# Nanobody changes against an FHA domain-containing protein

The target was an FHA domain-containing protein from Atopobiaceae, possibly a single domain of it.

Target sequence: MLIDRQSGRTYTASAPRTVIGRERTPGGVVLHDPNVSRSHAELSHDGQGWRIRDLNSTNGTLVNDVDVDECPLRDGDLITLGLTNLEFREN

Starting nanobody, numbered sequentially along the chain: QVQLVESGGGLVQPGGSLRLSCAASGFTVENRLLAWFRQAPGKEREGVSWLSGGSGITTYVDSVKDRFTISRHNANNTVYLQMNMLKPEDTAIYYCAARVRLLRGGIPIYKIYWGQGTQVTVSS

Computed backbone of the complex, before any changes:
């Protein structure tokens, strides 16, 4: 689950893959931030845990304030895309 | 110390104009992702206008398009929001936001900073 820190709005990530971006995709998360790329980042679950991967975005993908290409996610990690802050929670 | 300070809010009649200023310190506004957000009573904070980094592309929500203009002035290190043809529905606290690059032990980090807000009230 992803929680927008500014609005409190929530989004559900679906295994095995969830795309986050401005463009609607099947099972994806749609953000209304114009500084977010159409297909910005991808969440995936490999059976052992969740990971996030940058999809060659214009403004980069940040995890806990650090620019990443791909990294594992832990409960409570902060994901930043454009000017959008999302808290990652493992329900 | 990174800081954003908004000013220029106030009480204005419908159809009037205001210019909000957001003075930045601790970083330069040049080539940064910059935005104005607002929060009306009883509503969620919403983005109003955005200025992209290097390209300088401006974006607006439909409700303010052609009435509001975001700009930056690099020499003053200030972000502006020109608001024209104001409506009662524009009544809100307006917040400036910036995505800032910092160093933490020599490692680049990026954070979104917010001002404390300035009140805009549009009332007869």
């Amino acid at each position: 689950m992803l929680i927008d820190r500014q609005s409190g709005r929530t989004y559900t990530a679906s295994a095995p893959r969830t795309v986050i971006g401005r463009e609607r995709t099947p099972g994806g998360v749609v953000l209304h931030d114009p500084n977010v790329s159409r297909s910005h980042a991808e969440l995936s679950h490999d059976g052992q845990g969740w990971r996030i991967r940058d999809l060659n975005s214009t403004n980069g993908t940040l995890v806990n304030d650090v620019d990443v290409d791909e990294c594992p996610l832990r409960d409570g990690d902060l994901i930043t895309l454009g000017l959008t802050n999302l808290e990652f929670r493992e329900n | 110390q990174v800081q954003l300070v908004e000013s220029g809010g106030g009480l204005v009649q419908p159809g009037g104009s205001l210019r909000l200023s957001c003075a930045a310190s601790g970083f330069t506004v040049e080539n940064r992702l910059l935005a104005w957000f607002r929060q009306a009573p009883g509503k969620e904070r919403e983005g109003v206008s955005w200025l992209s980094g290097g390209s300088g592309i401006t974006t607006y929500v439909d409700s303010v398009k052609d009435r509001f203009t975001i700009s930056r002035h690099n020499a003053n290190n200030t972000v502006y929001l020109q608001m024209n043809m104001l409506k009662p529905e524009d009544t809100a606290i307006y917040y400036c936001a910036a995505r800032v690059r910092l160093l933490r032990g020599g490692i680049p980090i990026y954070k979104i900073y917010w001002g404390q807000g300035t009140q805009v009230t549009v009332s007869s």

All structures and effects described here came from computation, and none was measured in an experiment.

## Round 1: Trp50Phe

Trp50Phe, in the binder's CDR2, was predicted to impair binding. Neither the starting nanobody nor this variant could be placed reliably on the target, so no contact explained the cost of the smaller ring. The start remained the working design.

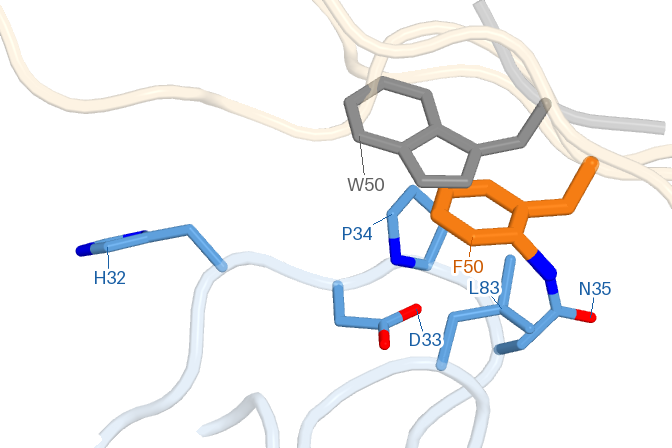
Trp50Phe with target residues His32 to Asn35 and Leu83, showing the old side chain in gray, the new one in orange and the target's residues in blue. Here and below, any dashes link polar atoms that lie close in one sampled model; only those that persist from model to model count as bonds in the text.

## Round 2: Leu33Phe

In CDR1, Leu33Phe also impaired predicted binding and was dropped. A rigid aromatic ring replaced a branched aliphatic side chain, but the binding mode was too uncertain to say what it met.

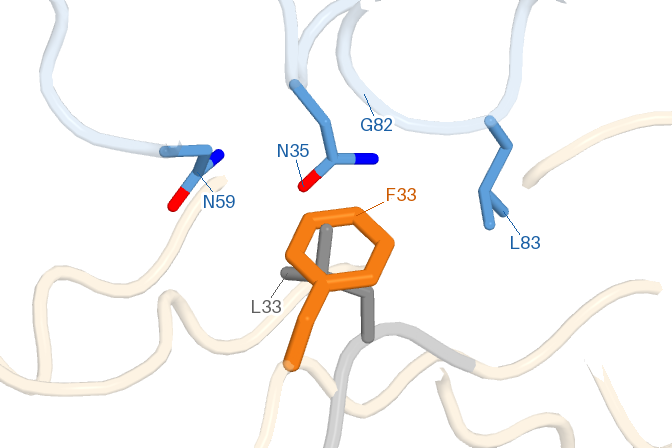
Leu33Phe with target residues Asn35, Asn59, Gly82 and Leu83.

## Round 3: Leu33Pro, Ser52Met and Ile57Thr

Leu33Pro in CDR1, combined with Ser52Met and Ile57Thr in CDR2, was predicted to impair binding. The complex remained poorly defined, and the loss could not be assigned to any one change. None was kept.

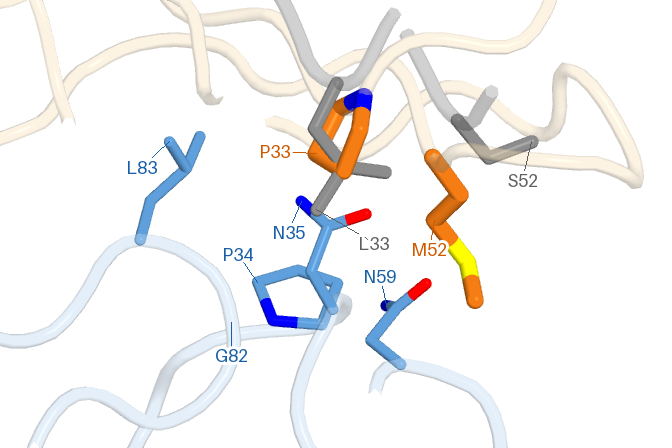
Leu33Pro and Ser52Met with target residues Pro34, Asn35, Asn59, Gly82 and Leu83.

## Round 4: Trp50Met

Predicted binding suffered with Trp50Met, which was discarded. Like phenylalanine, methionine kept this CDR2 position hydrophobic while making it smaller. That hinted at a need for the broad indole ring, though there were no dependable contacts to check.

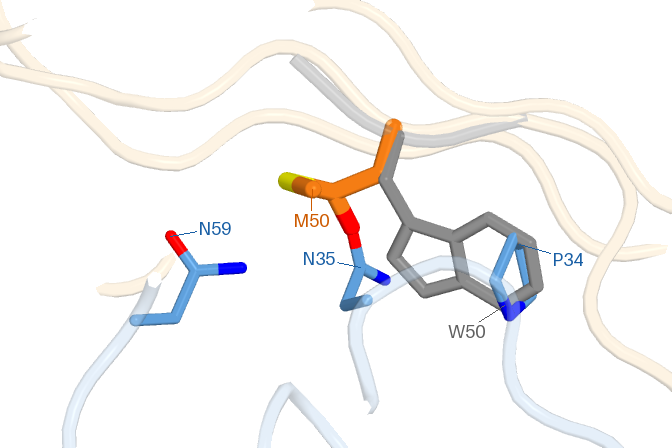
Trp50Met with target residues Pro34, Asn35 and Asn59, the old binder laid onto the new pose.

## Round 5: Leu33Tyr

Leu33Tyr was expected to impair binding, so the working design was still the start. Both aromatics tried at this CDR1 position had now fared worse than leucine, again without a trustworthy placement to show why.

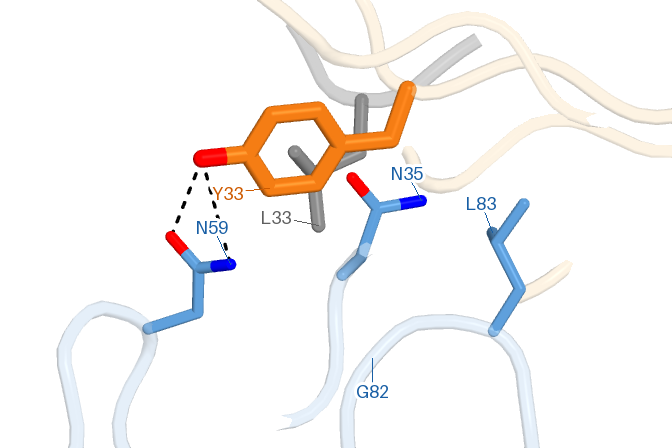
Leu33Tyr with target residues Asn35, Asn59, Gly82 and Leu83.

## Round 6: Lys111Arg

Lys111Arg, in CDR3, was predicted to improve binding and entered the working design. The nanobody now settled into a well-defined pose, with its Arg111 forming a salt bridge to Asp65 in a target loop. Lysine carries the same charge, so the gain probably came from arginine's longer reach and its flat guanidinium group, which pairs well with a carboxylate.

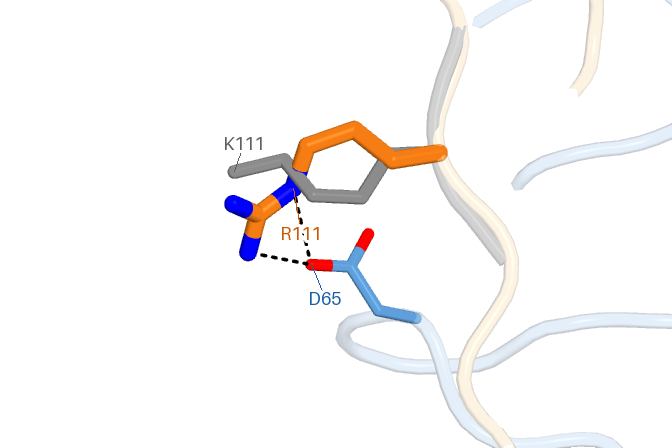
Lys111Arg with target residue Asp65.

## Round 7: Leu33Pro

Made alone on the new working design, Leu33Pro was predicted to impair binding severely and was rejected. The binder's Leu33 had rested against the target's loop residues Asn35, Asn59, Gly82 and Leu83. With proline, the pose became uncertain. Its short ring probably could not span that patch, and may also have distorted the CDR1 backbone.

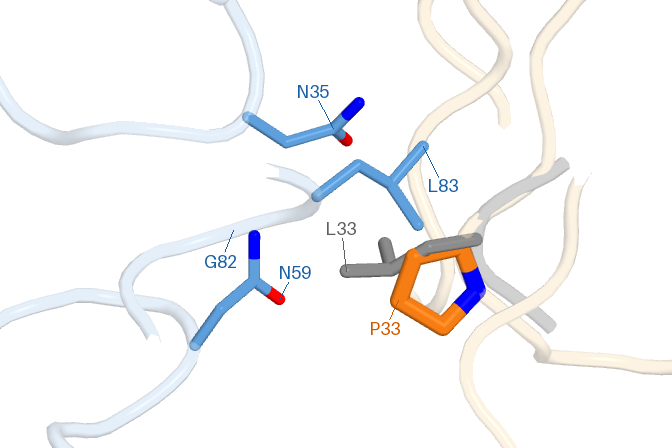
Leu33Pro with target residues Asn35, Asn59, Gly82 and Leu83.

## Round 8: Trp50Ala

Trp50Ala greatly impaired predicted binding, and tryptophan stayed. The binder's Trp50 had lain against the target's Pro34, whereas the alanine variant had no clear binding mode. Proline rings pack favorably on aromatic faces, and the losses with phenylalanine, methionine and alanine all suggested that the full indole surface mattered.

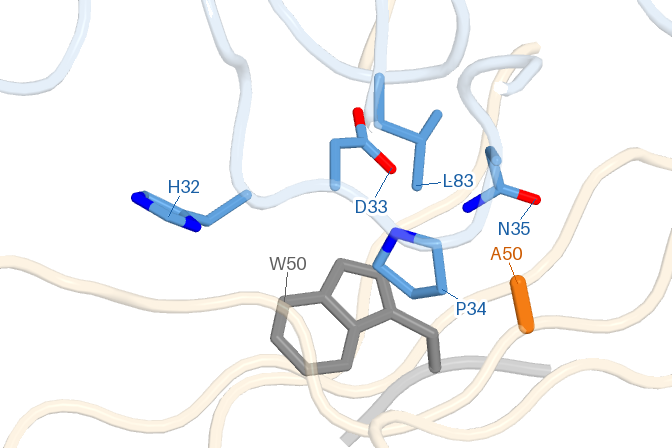
Trp50Ala with target residues His32 to Asn35 and Leu83.

## Round 9: Leu33Glu

A large impairment of binding was predicted for Leu33Glu, which was set aside. Leucine's packing against the target's Asn35, Asn59, Gly82 and Leu83 gave way to an unreliable pose. None of those residues offers a positive charge, so a carboxylate there would probably have shed water with little compensation.

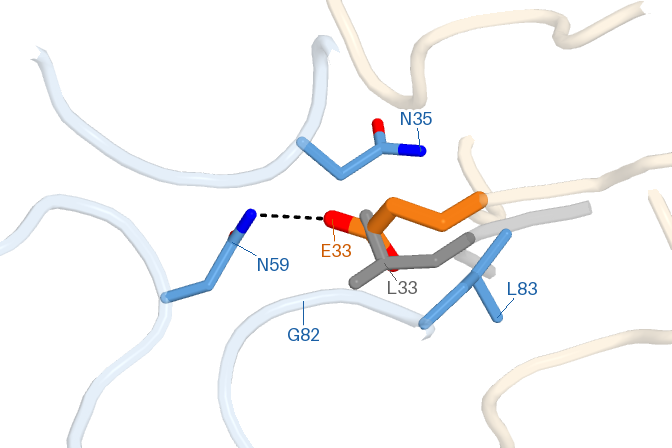
Leu33Glu with target residues Asn35, Asn59, Gly82 and Leu83.

## Round 10: Leu33Met

Leu33Met was predicted to improve binding and was carried forward. Methionine touched the same target residues as leucine had, Asn35, Asn59, Gly82 and Leu83, so new partners did not explain the gain. A slender, flexible, nonpolar chain perhaps followed this surface more closely than branched leucine, while avoiding the bulk of the aromatics, the constraint of proline and the charge of glutamate.

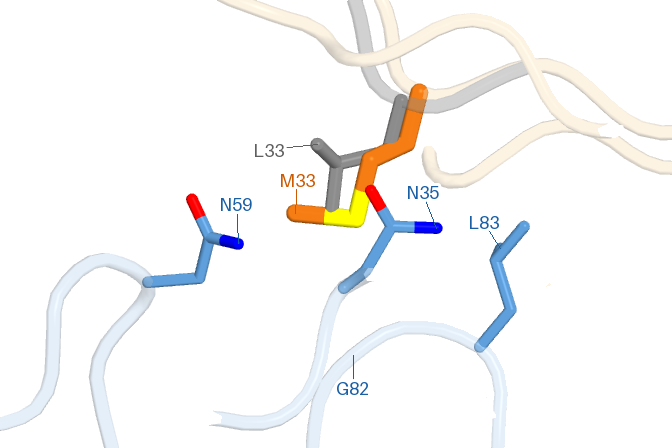
Leu33Met with target residues Asn35, Asn59, Gly82 and Leu83.

## Round 11: Ile112Leu

Ile112Leu, in CDR3, was computed to impair binding sharply and was not kept. The binder's Ile112 had packed against Thr80 on a target strand and Leu83 in the adjoining loop, but the leucine variant could not be docked convincingly. Because the two side chains are isomers, shape was the likely cause. Branching at the beta carbon may have fitted this surface better or helped keep the binder's backbone extended.

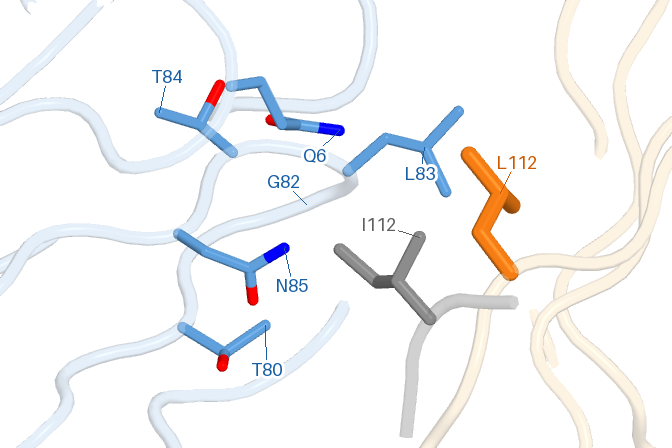
Ile112Leu with target residues Gln6, Thr80 and Gly82 to Asn85.

## Round 12: Ser52Val

With Ser52Val in CDR2, predicted binding improved, and the change joined the working design. Serine had only grazed the target's Asn35. Valine instead packed against the target's Pro34, and the neighboring binder residue Gly53 gained a backbone hydrogen bond to the target's Asn35. A compact hydrophobic group probably suited the proline ring and helped seat the loop. Methionine had been tried here only alongside other changes, so it said little about the size tolerated.

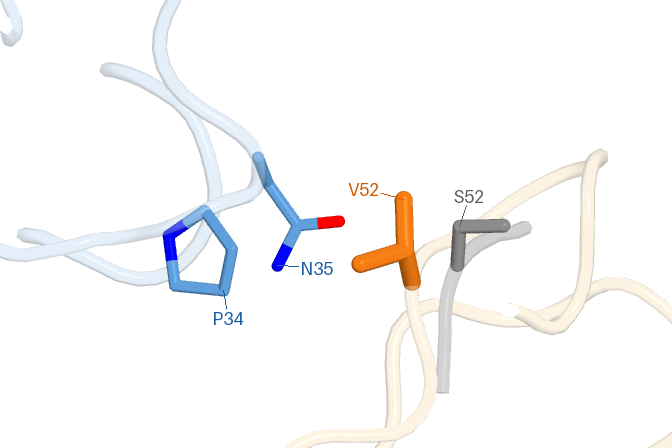
Ser52Val with target residues Pro34 and Asn35.

## Round 13: Arg99His, Ile109Leu and Arg111Leu

Together, the CDR3 changes Arg99His, Ile109Leu and Arg111Leu were predicted to impair binding heavily, and all were discarded. In the working design, Arg99 had hydrogen-bonded to the backbone of the target's Asn59 and Gly82. The binder's Ile109 had leaned on the target's Asp65, with which Arg111 made its salt bridge. The variant had no dependable pose. Leucine cannot form a salt bridge and histidine lacks arginine's reach, but the share due to each change was unknown.

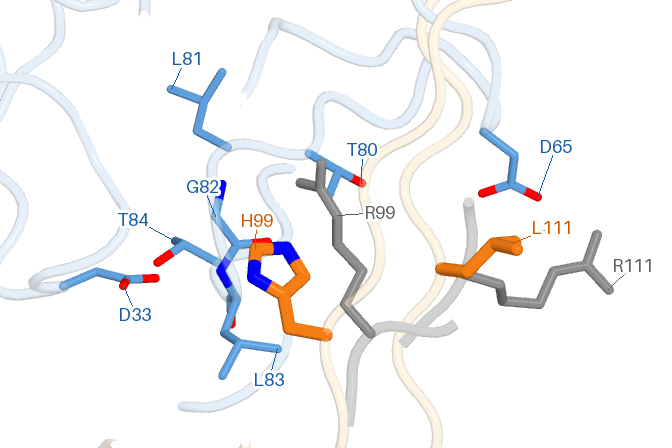
Arg99His and Arg111Leu with target residues Asp33, Asp65 and Thr80 to Thr84, the variant laid onto the earlier design's pose.

## Round 14: Leu34Val, Thr59Val and Pro108Ile

Leu34Val in CDR1, Thr59Val in CDR2 and Pro108Ile in CDR3 jointly improved predicted binding and passed into the working design. Their partners stayed the same. Binder position 34 only brushed the target's Leu83, position 108 only brushed its Asp65, and position 59 packed against its Pro34. Trading threonine's hydroxyl for a methyl could have suited that proline, but the contacts did not explain the gain, and no single change could be credited.

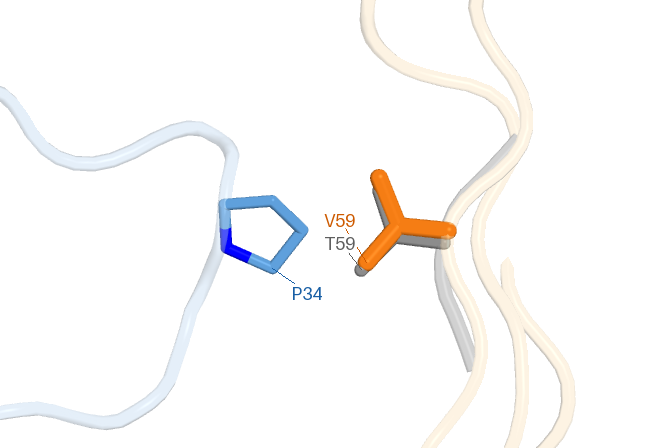
Thr59Val with target residue Pro34.

## Round 15: Ala35Thr

Ala35Thr, at the end of CDR1, was predicted to impair binding markedly, so alanine was retained. The binder's Ala35 had made only glancing contact with the target's Leu83, yet threonine left the pose in doubt. So light a contact hardly explained the loss. The larger, polar side chain may have crowded the interface or disturbed the nanobody's own packing.

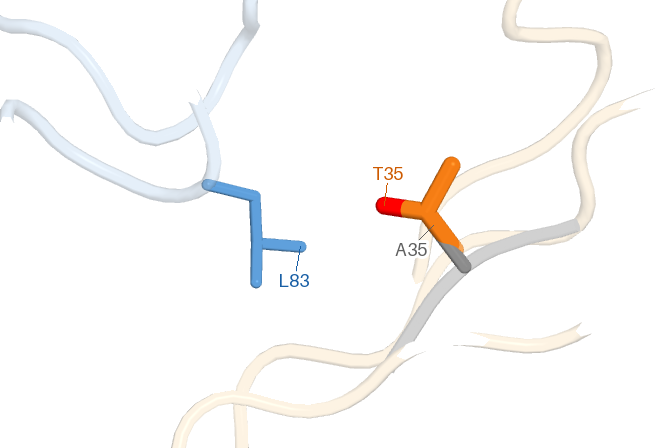
Ala35Thr with target residue Leu83.

## Round 16: Arg99Met

For Arg99Met in CDR3, the prediction was greatly impaired binding, and the working design stood. Methionine preserved arginine's packing against the target's Leu62 but lost the hydrogen bonds to the backbone of the target's Asn59 and Gly82. This suggested that a long nonpolar stem was insufficient without a guanidinium tip to donate to backbone carbonyls, a reading also consistent with the variant containing His99.

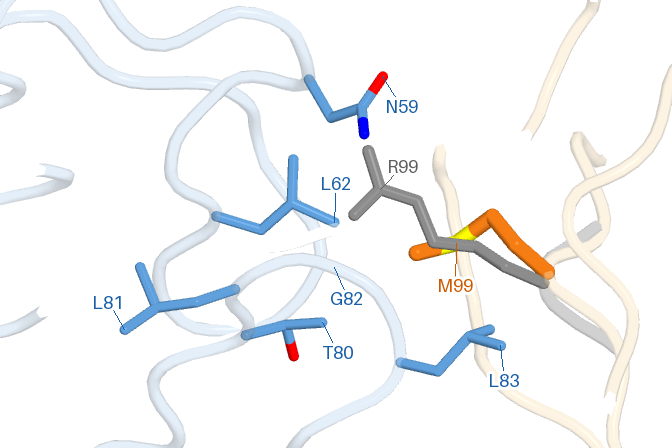
Arg99Met with target residues Asn59, Leu62 and Thr80 to Leu83.

## The final design

The best design overall came from round 14 and carried Leu33Met, Leu34Val, Ser52Val, Thr59Val, Pro108Ile and Lys111Arg. It was predicted to bind far better than the start, with a confidently modelled interface.

Final sequence: QVQLVESGGGLVQPGGSLRLSCAASGFTVENRMVAWFRQAPGKEREGVSWLVGGSGITVYVDSVKDRFTISRHNANNTVYLQMNMLKPEDTAIYYCAARVRLLRGGIIIYRIYWGQGTQVTVSS

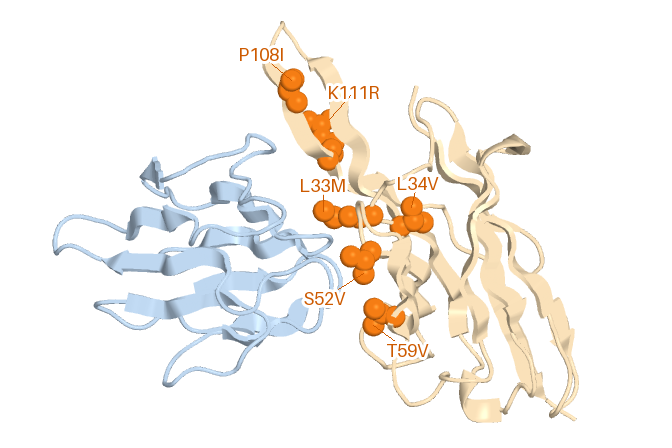
The whole final complex, with the target in pale blue, the binder in pale orange and side chains that differ from the start as orange spheres.

## What this target wants from a binder

The predictions favored hydrophobic cover for the target's Pro34, supplied by the binder's Trp50, Val52 and Val59, with the Gly53 backbone bonding to the target's Asn35. They preferred a flexible, nonpolar methionine at binder position 33, against the target's Asn35, Asn59, Gly82 and Leu83, and a beta-branched isoleucine at 112, against its Thr80 and Leu83.

For polar anchoring, they favored arginine at binder position 99, reaching the backbone of the target's Asn59 and Gly82, and at 111, pairing with its Asp65. Nearby, the binder's Ile109 packed on that aspartate, while Tyr110 bonded to it backbone to backbone and rested on the target's Leu62. The framework added contacts that were never varied: Glu44 touched the target's Ser7 and formed a salt bridge with its Arg9, and Trp114 lay against its Gln6.

In the binder, the predictions argued against aromatics, proline or glutamate at 33, smaller side chains at 50, threonine at 35, leucine at 112 and giving up either anchoring arginine.